The target is ADP-ribosyl-(dinitrogen reductase) hydrolase from Pseudomonadota.

Target sequence: MGIIISKQILEKLTDRHGVSEKEVHEAFDNRTGKLLFDLREQHATDPRTQWFIALTNHRRLLKVCFVPREGNVHIRTAYIASDEELRIYRAHGKPSDF

Starting minibinder sequence: NNGGEKLSRKEVIKKAIEEVKKALKTGDYVESIIRLAKLFKNNLSEKEFNKILEILYAMLAAEDKRAAFEKFLKLLRKAQ

Here is the predicted structure of the unmutated complex.
Amino acid sequence: MGIIISKQILEKLTDRHGVSEKEVHEAFDNRTGKLLFDLREQHATDPRTQWFIALTNHRRLLKVCFVPREGNVHIRTAYIASDEELRIYRAHGKPSDF
Amino acid sequence: NNGGEKLSRKEVIKKAIEEVKKALKTGDYVESIIRLAKLFKNNLSEKEFNKILEILYAMLAAEDKRAAFEKFLKLLRKAQ
């Protein structure tokens, strides 16, 4: 499984969200909770966008949104999870380390 | 696109009931939840949507989705 981040998306993550490519990889490596369908998505994707929250190695709570395609994950966005997203993810993603 | 006016609360509930009834006939529960989420996001405040989002995720996680939809239908009818 490969993590695919386009140049345009990576620039947005670093410049707008302060999230590095390394942190996206850490979030996938550290994930303890379930993948959820993104019910906030306005536009249908095929396949449907999924998301999770995980700790980075420096313990930032990172929300990651991606589309699974052809055995890889294509990153749509990533940013520090809001309190509301954390509450939803704790309830339904059931992570074991936060 | 959210270029049009939002539906009234009464209209949102009516459309949600119609969607739930359709899902109960067809068995297309996952797609129905996604359509319900879009309906609610487009027409409710962020605070209201966040409350309903908890219900929708619970429905997605339910082992018996038919029962979850029947329960949601009752909730929607009470809200009419």

All structures and binding changes described here are computed predictions, not experimental observations.

Problem: The starting design is the first reference. Its Glu31, in helix 2, forms a salt bridge with target Arg48. Is the predicted effect of Glu31→Pro on affinity enhancing, neutral or detrimental?

Solution: Detrimental. Proline only grazes Arg48, and other contacts disappear, including binder Glu46's salt bridge to target Arg40. Losing the charge and straining the helix probably both contribute.

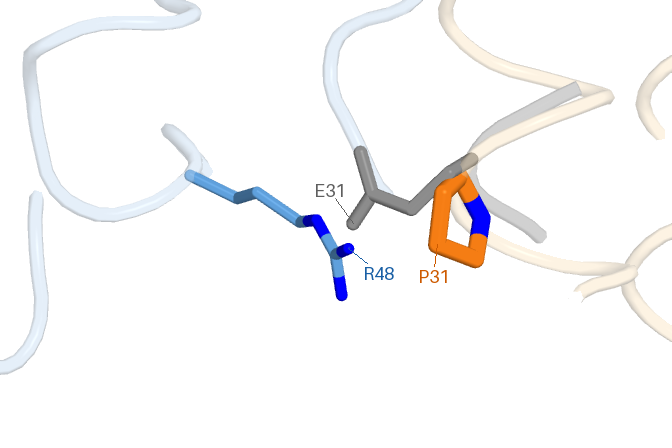
Glu31→Pro beside target Arg48, with the old side chain gray, the new one orange and target residues blue. These views use one predicted model apiece and draw its polar contacts as dashes; the text goes by what most predictions agree on, which may be fewer bonds.

Problem: Binder Lys38, in helix 2, just brushes target Gln42. Is modelled binding weaker or stronger with Lys38→Gln?

Solution: Neither, so the reference stays. Glutamine skims the target loop from Glu41 to Ala44, suggesting a peripheral position.

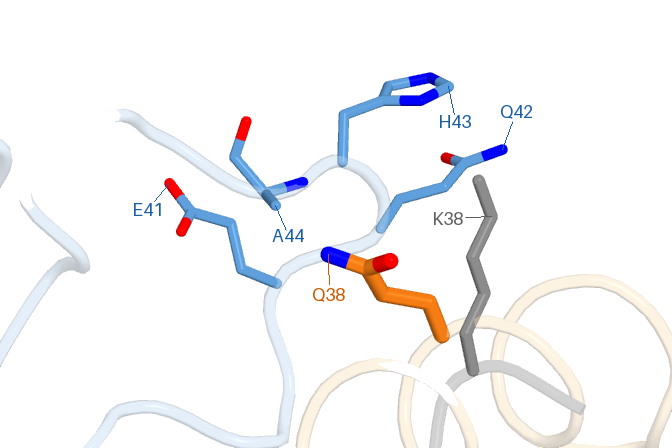
Lys38→Gln with target Glu41, Gln42, His43 and Ala44.

Problem: Binder Val30 rests against target Phe37. In helix 3, Glu54 pairs with target Arg87, lies near Glu84 and makes a backbone hydrogen bond to His92, which binder Ala58 grazes. After Val30→Gln + Glu54→Tyr + Ala58→Ser, is the binder predicted to attach better?

Solution: No, less well. Gln30 and Ser58 keep similar contacts, while Tyr54 trades the salt bridge for packing against target Ala91 and His92. That trade may be costly, but no edit is isolated.

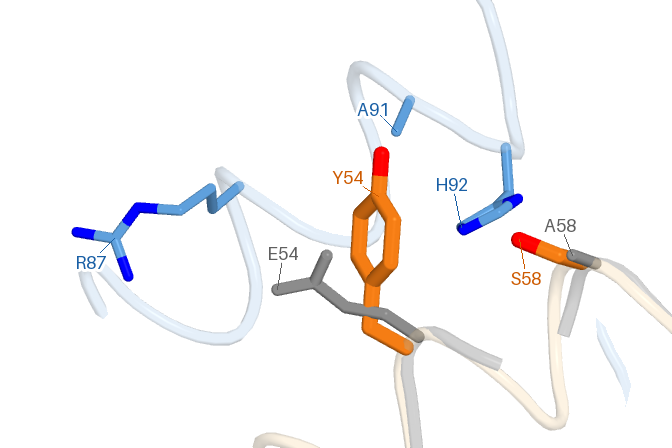
Glu54→Tyr + Ala58→Ser with target Arg87, Ala91 and His92.

Problem: Binder Glu31 and Glu54 pair with target Arg48 and Arg87, and binder Asn50 hydrogen-bonds to target Arg40. Classify the predicted effect of Glu31→Ile + Asn50→His + Glu54→Asn on affinity: enhancing, neutral or detrimental?

Solution: Strongly detrimental. The variant cannot be placed reliably on the target, perhaps because it changes the partners of all these arginines at once.

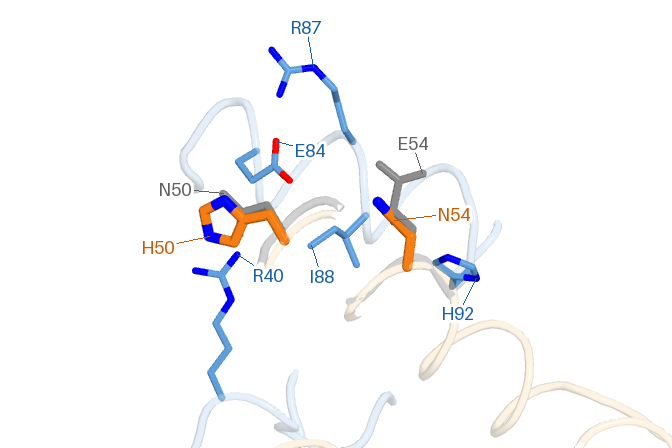
Asn50→His + Glu54→Asn with target Arg40, Glu84 and Arg87.

Problem: Binder Ile34, in helix 2, lies against target Arg48. Weaker or stronger: predicted binding with Ile34→Phe?

Solution: Much stronger, and this variant becomes the reference. Phe34 keeps Arg48 and also reaches target Phe37 and Leu39. The ring probably covers this hydrophobic loop patch better, outweighing the contacts lost by binder Val30 and Lys41.

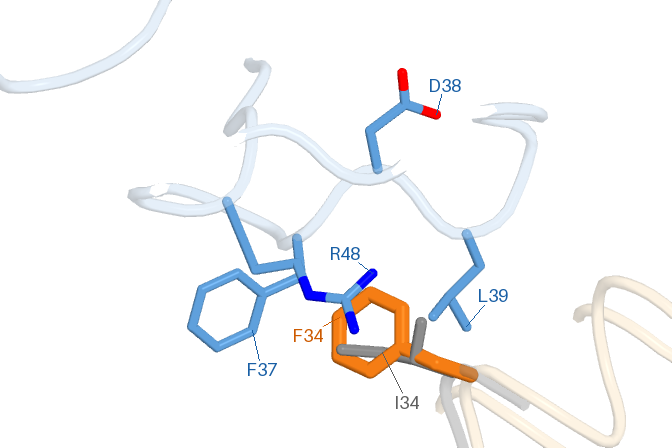
Ile34→Phe with target Phe37, Leu39 and Arg48.

Problem: Along binder helix 3, Glu54 pairs with target Arg87, Ala58 grazes target His92, and Ala61 has no lasting partner. After Glu54→Phe + Ala58→Gly + Ala61→Val, is the binder expected to attach better?

Solution: Yes, far better, and all three edits join the reference. Phe54 spreads over target Arg87, Ile88, Ala91 and His92. Val61 also meets His92, while Gly58 still hardly reaches it. Broader nonpolar packing on this target helix may explain the gain, though no single edit can claim it.

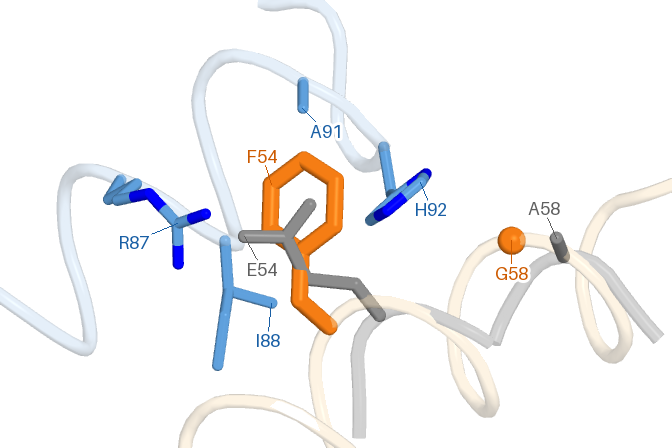
Glu54→Phe + Ala58→Gly with target Arg87, Ile88, Ala91 and His92.

Problem: Binder Tyr57 nestles among target Leu36, Leu39, Trp51, Ile88 and His92, hydrogen-bonding to Trp51 and the backbone of Phe37 and Leu39. Binder Leu60 touches those last two, and binder Asn42 brushes target Gln42. Is Asn42→Ser + Tyr57→His + Leu60→Val enhancing, neutral or detrimental for computed affinity?

Solution: Detrimental. His57 and Val60 keep their packing partners, but the tyrosine's hydrogen bonds vanish, plausibly the main cost. Ser42 and binder Val61 also lose touch with the target.

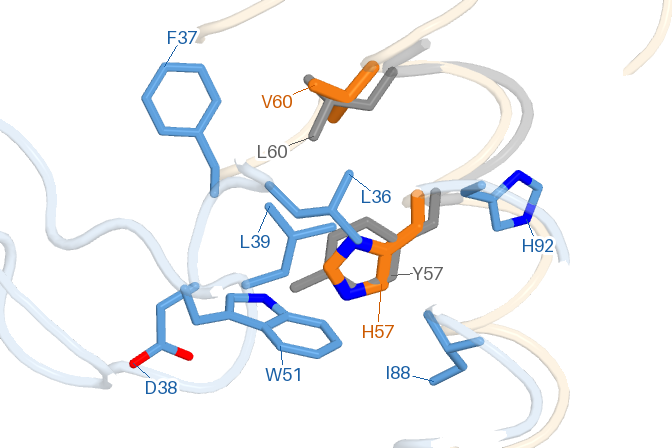
Tyr57→His + Leu60→Val with target Leu36, Phe37, Leu39 and Trp51.

Problem: Binder Phe34 covers target Phe37, Leu39 and Arg48; Asn50 meets target Arg40 and Glu84; Gly58 grazes target His92. Is predicted binding weaker or stronger with Phe34→Trp + Asn50→Tyr + Gly58→His?

Solution: Much weaker. Trp34 adds target Asp38, Tyr50 adds target Glu85 and Ile88, and His58 presses on His92. However, binder Glu46 loses its salt bridge and Val61 its packing, so the combined bulk may disturb the fit.

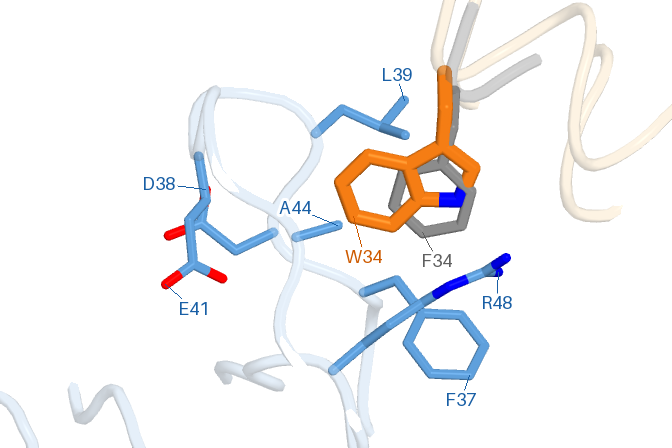
Phe34→Trp with target Phe37, Asp38, Leu39 and Arg48.

Problem: Binder Asn42 brushes target Gln42, while binder Phe54 and Val61 lie on the target helix bearing His92. After Asn42→Lys + Phe54→Asp + Val61→Asp, does the modelled binder attach better?

Solution: No, about as before, and the reference stays. Lys42 finds no partner, but Asp54 pairs with target Arg87 and hydrogen-bonds to His92, and Asp61 pairs with target Lys34. These polar contacts may offset the lost packing.

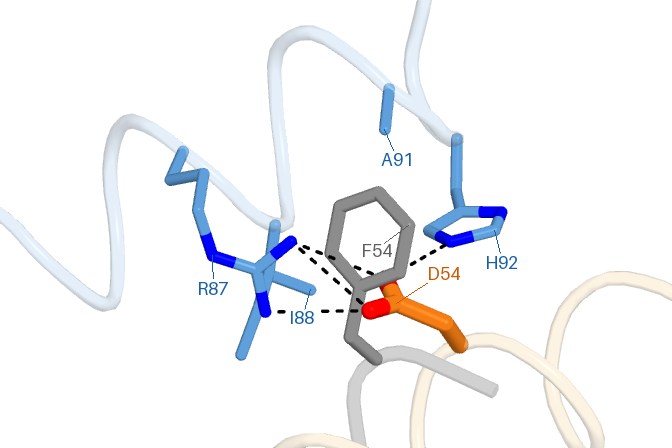
Phe54→Asp with target Arg87, Ile88, Ala91 and His92.

Problem: Binder Asn42, in helix 2, has only glancing contact with target Gln42. Classify the predicted effect of Asn42→Leu: enhancing, neutral or detrimental?

Solution: Neutral, and the edit is not kept. Leucine makes no lasting target contact, so this position probably contributes little.

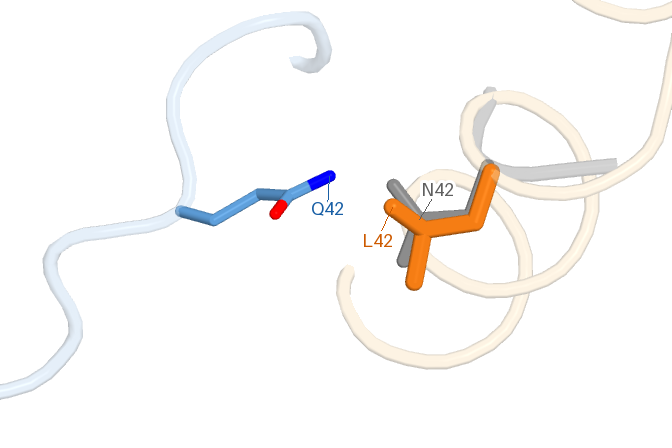
Asn42→Leu with target Gln42.

Problem: Binder Phe49, in helix 3, leans on target Arg40. Weaker or stronger: expected binding with Phe49→Ile?

Solution: Weaker. Ile49 loses that contact, and binder Leu53 loses target Ile88, although binder Lys41 gains a hydrogen bond to Arg40's backbone. The shorter, branched side chain probably cannot replace a flat ring against arginine.

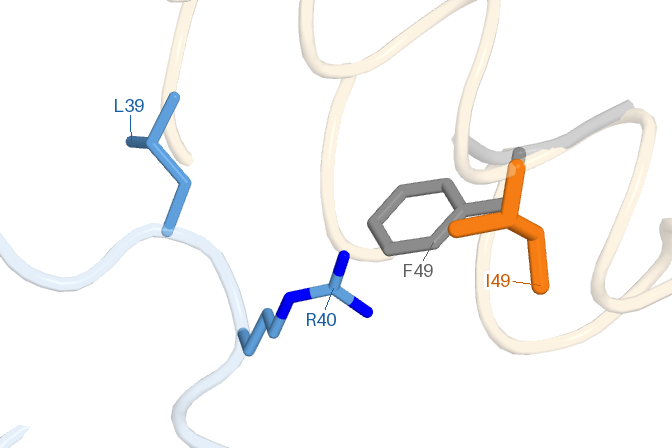
Phe49→Ile with target Leu39 and Arg40.

Problem: Binder Phe54 covers target Arg87, Ile88, Ala91 and His92. After Phe54→Tyr, is the binder predicted to attach better?

Solution: No, far less well. Tyr54 stops packing against His92 but keeps the other contacts, including the backbone hydrogen bond. The added hydroxyl may shift the ring, though the contacts do not explain so large a drop.

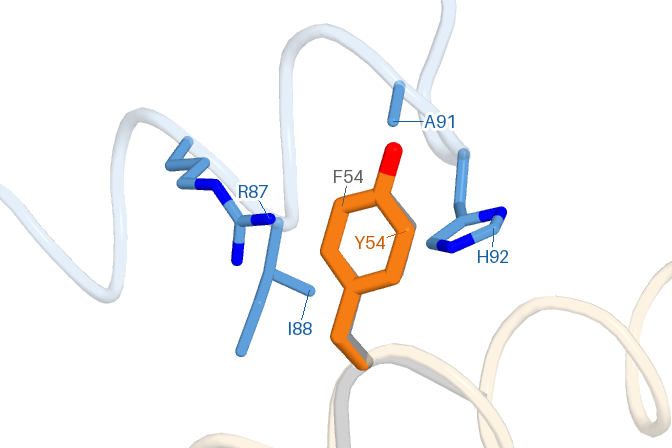
Phe54→Tyr with target Arg87, Ile88, Ala91 and His92.

Problem: Binder Phe54 and Gly58 face target His92, and binder Tyr57 links its helix to the target's Leu39 loop. Is Phe54→Trp + Tyr57→Ile + Gly58→Thr enhancing, neutral or detrimental for modelled affinity?

Solution: Strongly detrimental. No dependable bound arrangement emerges. Removing the tyrosine's hydrogen bonds while enlarging its neighbours is a plausible cause.

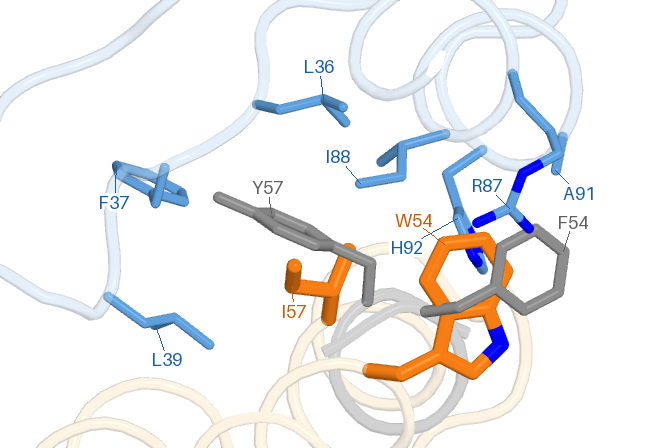
Phe54→Trp + Tyr57→Ile with target Leu39, Arg87, Ile88 and His92.

Problem: Binder Asn50, in helix 3, hydrogen-bonds to target Arg40 and touches Glu84. Is computed binding weaker or stronger with Asn50→Lys?

Solution: Weaker. Lys50 still touches Glu84 but loses the hydrogen bond. Lysine cannot accept one from arginine and brings a like charge, which likely explains the decline.

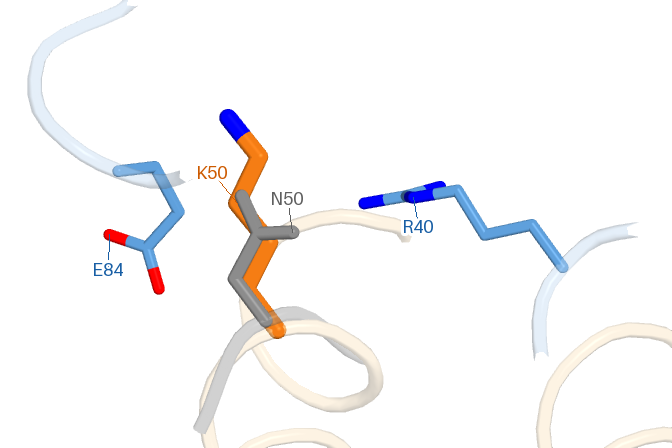
Asn50→Lys with target Arg40 and Glu84.

Problem: Binder Gly58 makes only faint contact with target His92. After Gly58→Leu, is the binder expected to attach better?

Solution: No, far less well, and its placement becomes uncertain. There is probably too little room between the binder and target helices for leucine.

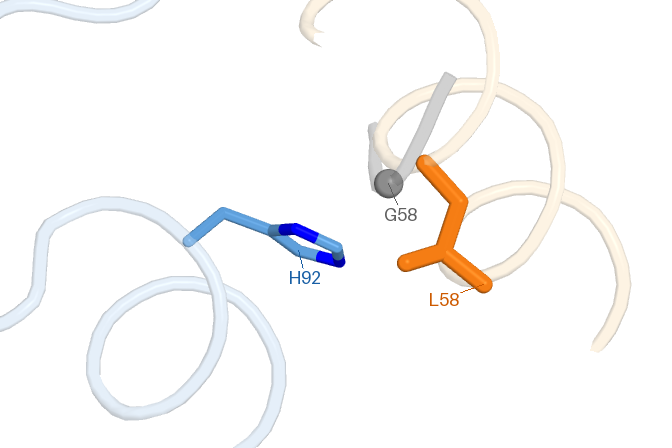
Gly58→Leu with target His92.

Problem: Binder Phe49 rests on target Arg40, Phe54 on the target's Ile88 helix, and Tyr57 beside target Trp51. Classify the predicted effect of Phe49→Ile + Phe54→Thr + Tyr57→Ile: enhancing, neutral or detrimental?

Solution: Strongly detrimental, with no trustworthy complex to inspect. Phe49→Ile is unfavorable alone, and removing the other rings probably compounds the loss.

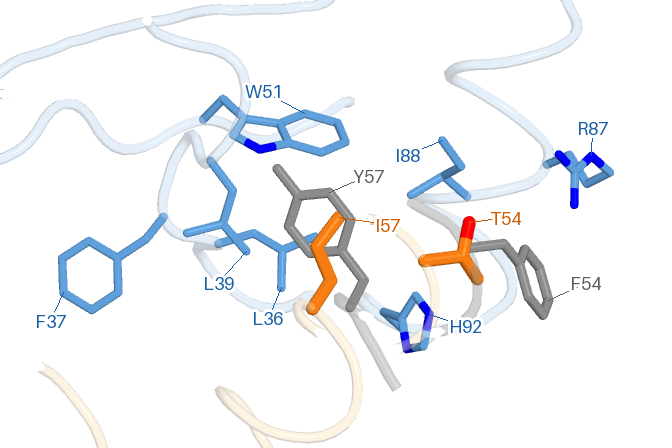
Phe54→Thr + Tyr57→Ile with target Leu39, Trp51, Ile88 and His92.

The best design carries Ile34→Phe + Glu54→Phe + Ala58→Gly + Ala61→Val. It is predicted to bind far better than the start, and its interface is modelled with confidence.

Final sequence: NNGGEKLSRKEVIKKAIEEVKKALKTGDYVESIFRLAKLFKNNLSEKEFNKILFILYGMLVAEDKRAAFEKFLKLLRKAQ

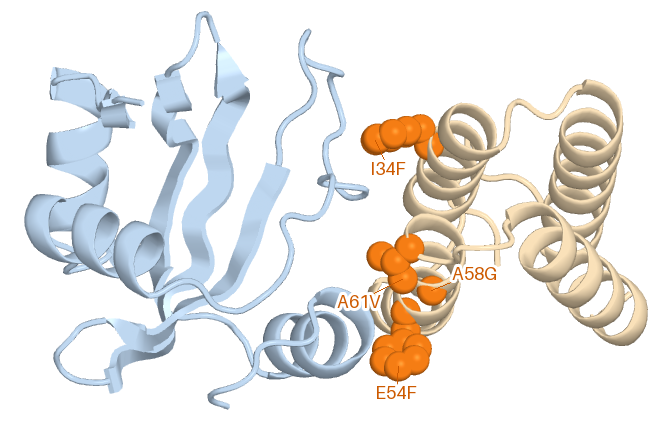
The final complex, with the target pale blue, the binder pale orange and side chains that differ from the start as orange spheres.

The predictions favor a binder that covers the target's Phe37 and Leu39 loop and its helix from Arg87 to His92 with well-fitted rings. Binder Phe34 has the clearest individual benefit, and Tyr57 appears central, combining packing with hydrogen bonds. Position 54 strongly prefers phenylalanine to tyrosine. Phe54 and Val61 offer nonpolar packing, although a variant with salt-bridging aspartates at both positions fares similarly.

Around this core, the predictions favor keeping partners for the target's arginines: acidic Glu31 for Arg48, and acidic Glu46, aromatic Phe49 and hydrogen-bonding Asn50 for Arg40. Binder positions 38 and 42 appear tolerant, while position 58 seems best kept tiny. They disfavor proline at 31, isoleucine at 49, lysine at 50, bulk at 58, and every tested combination that replaces Tyr57.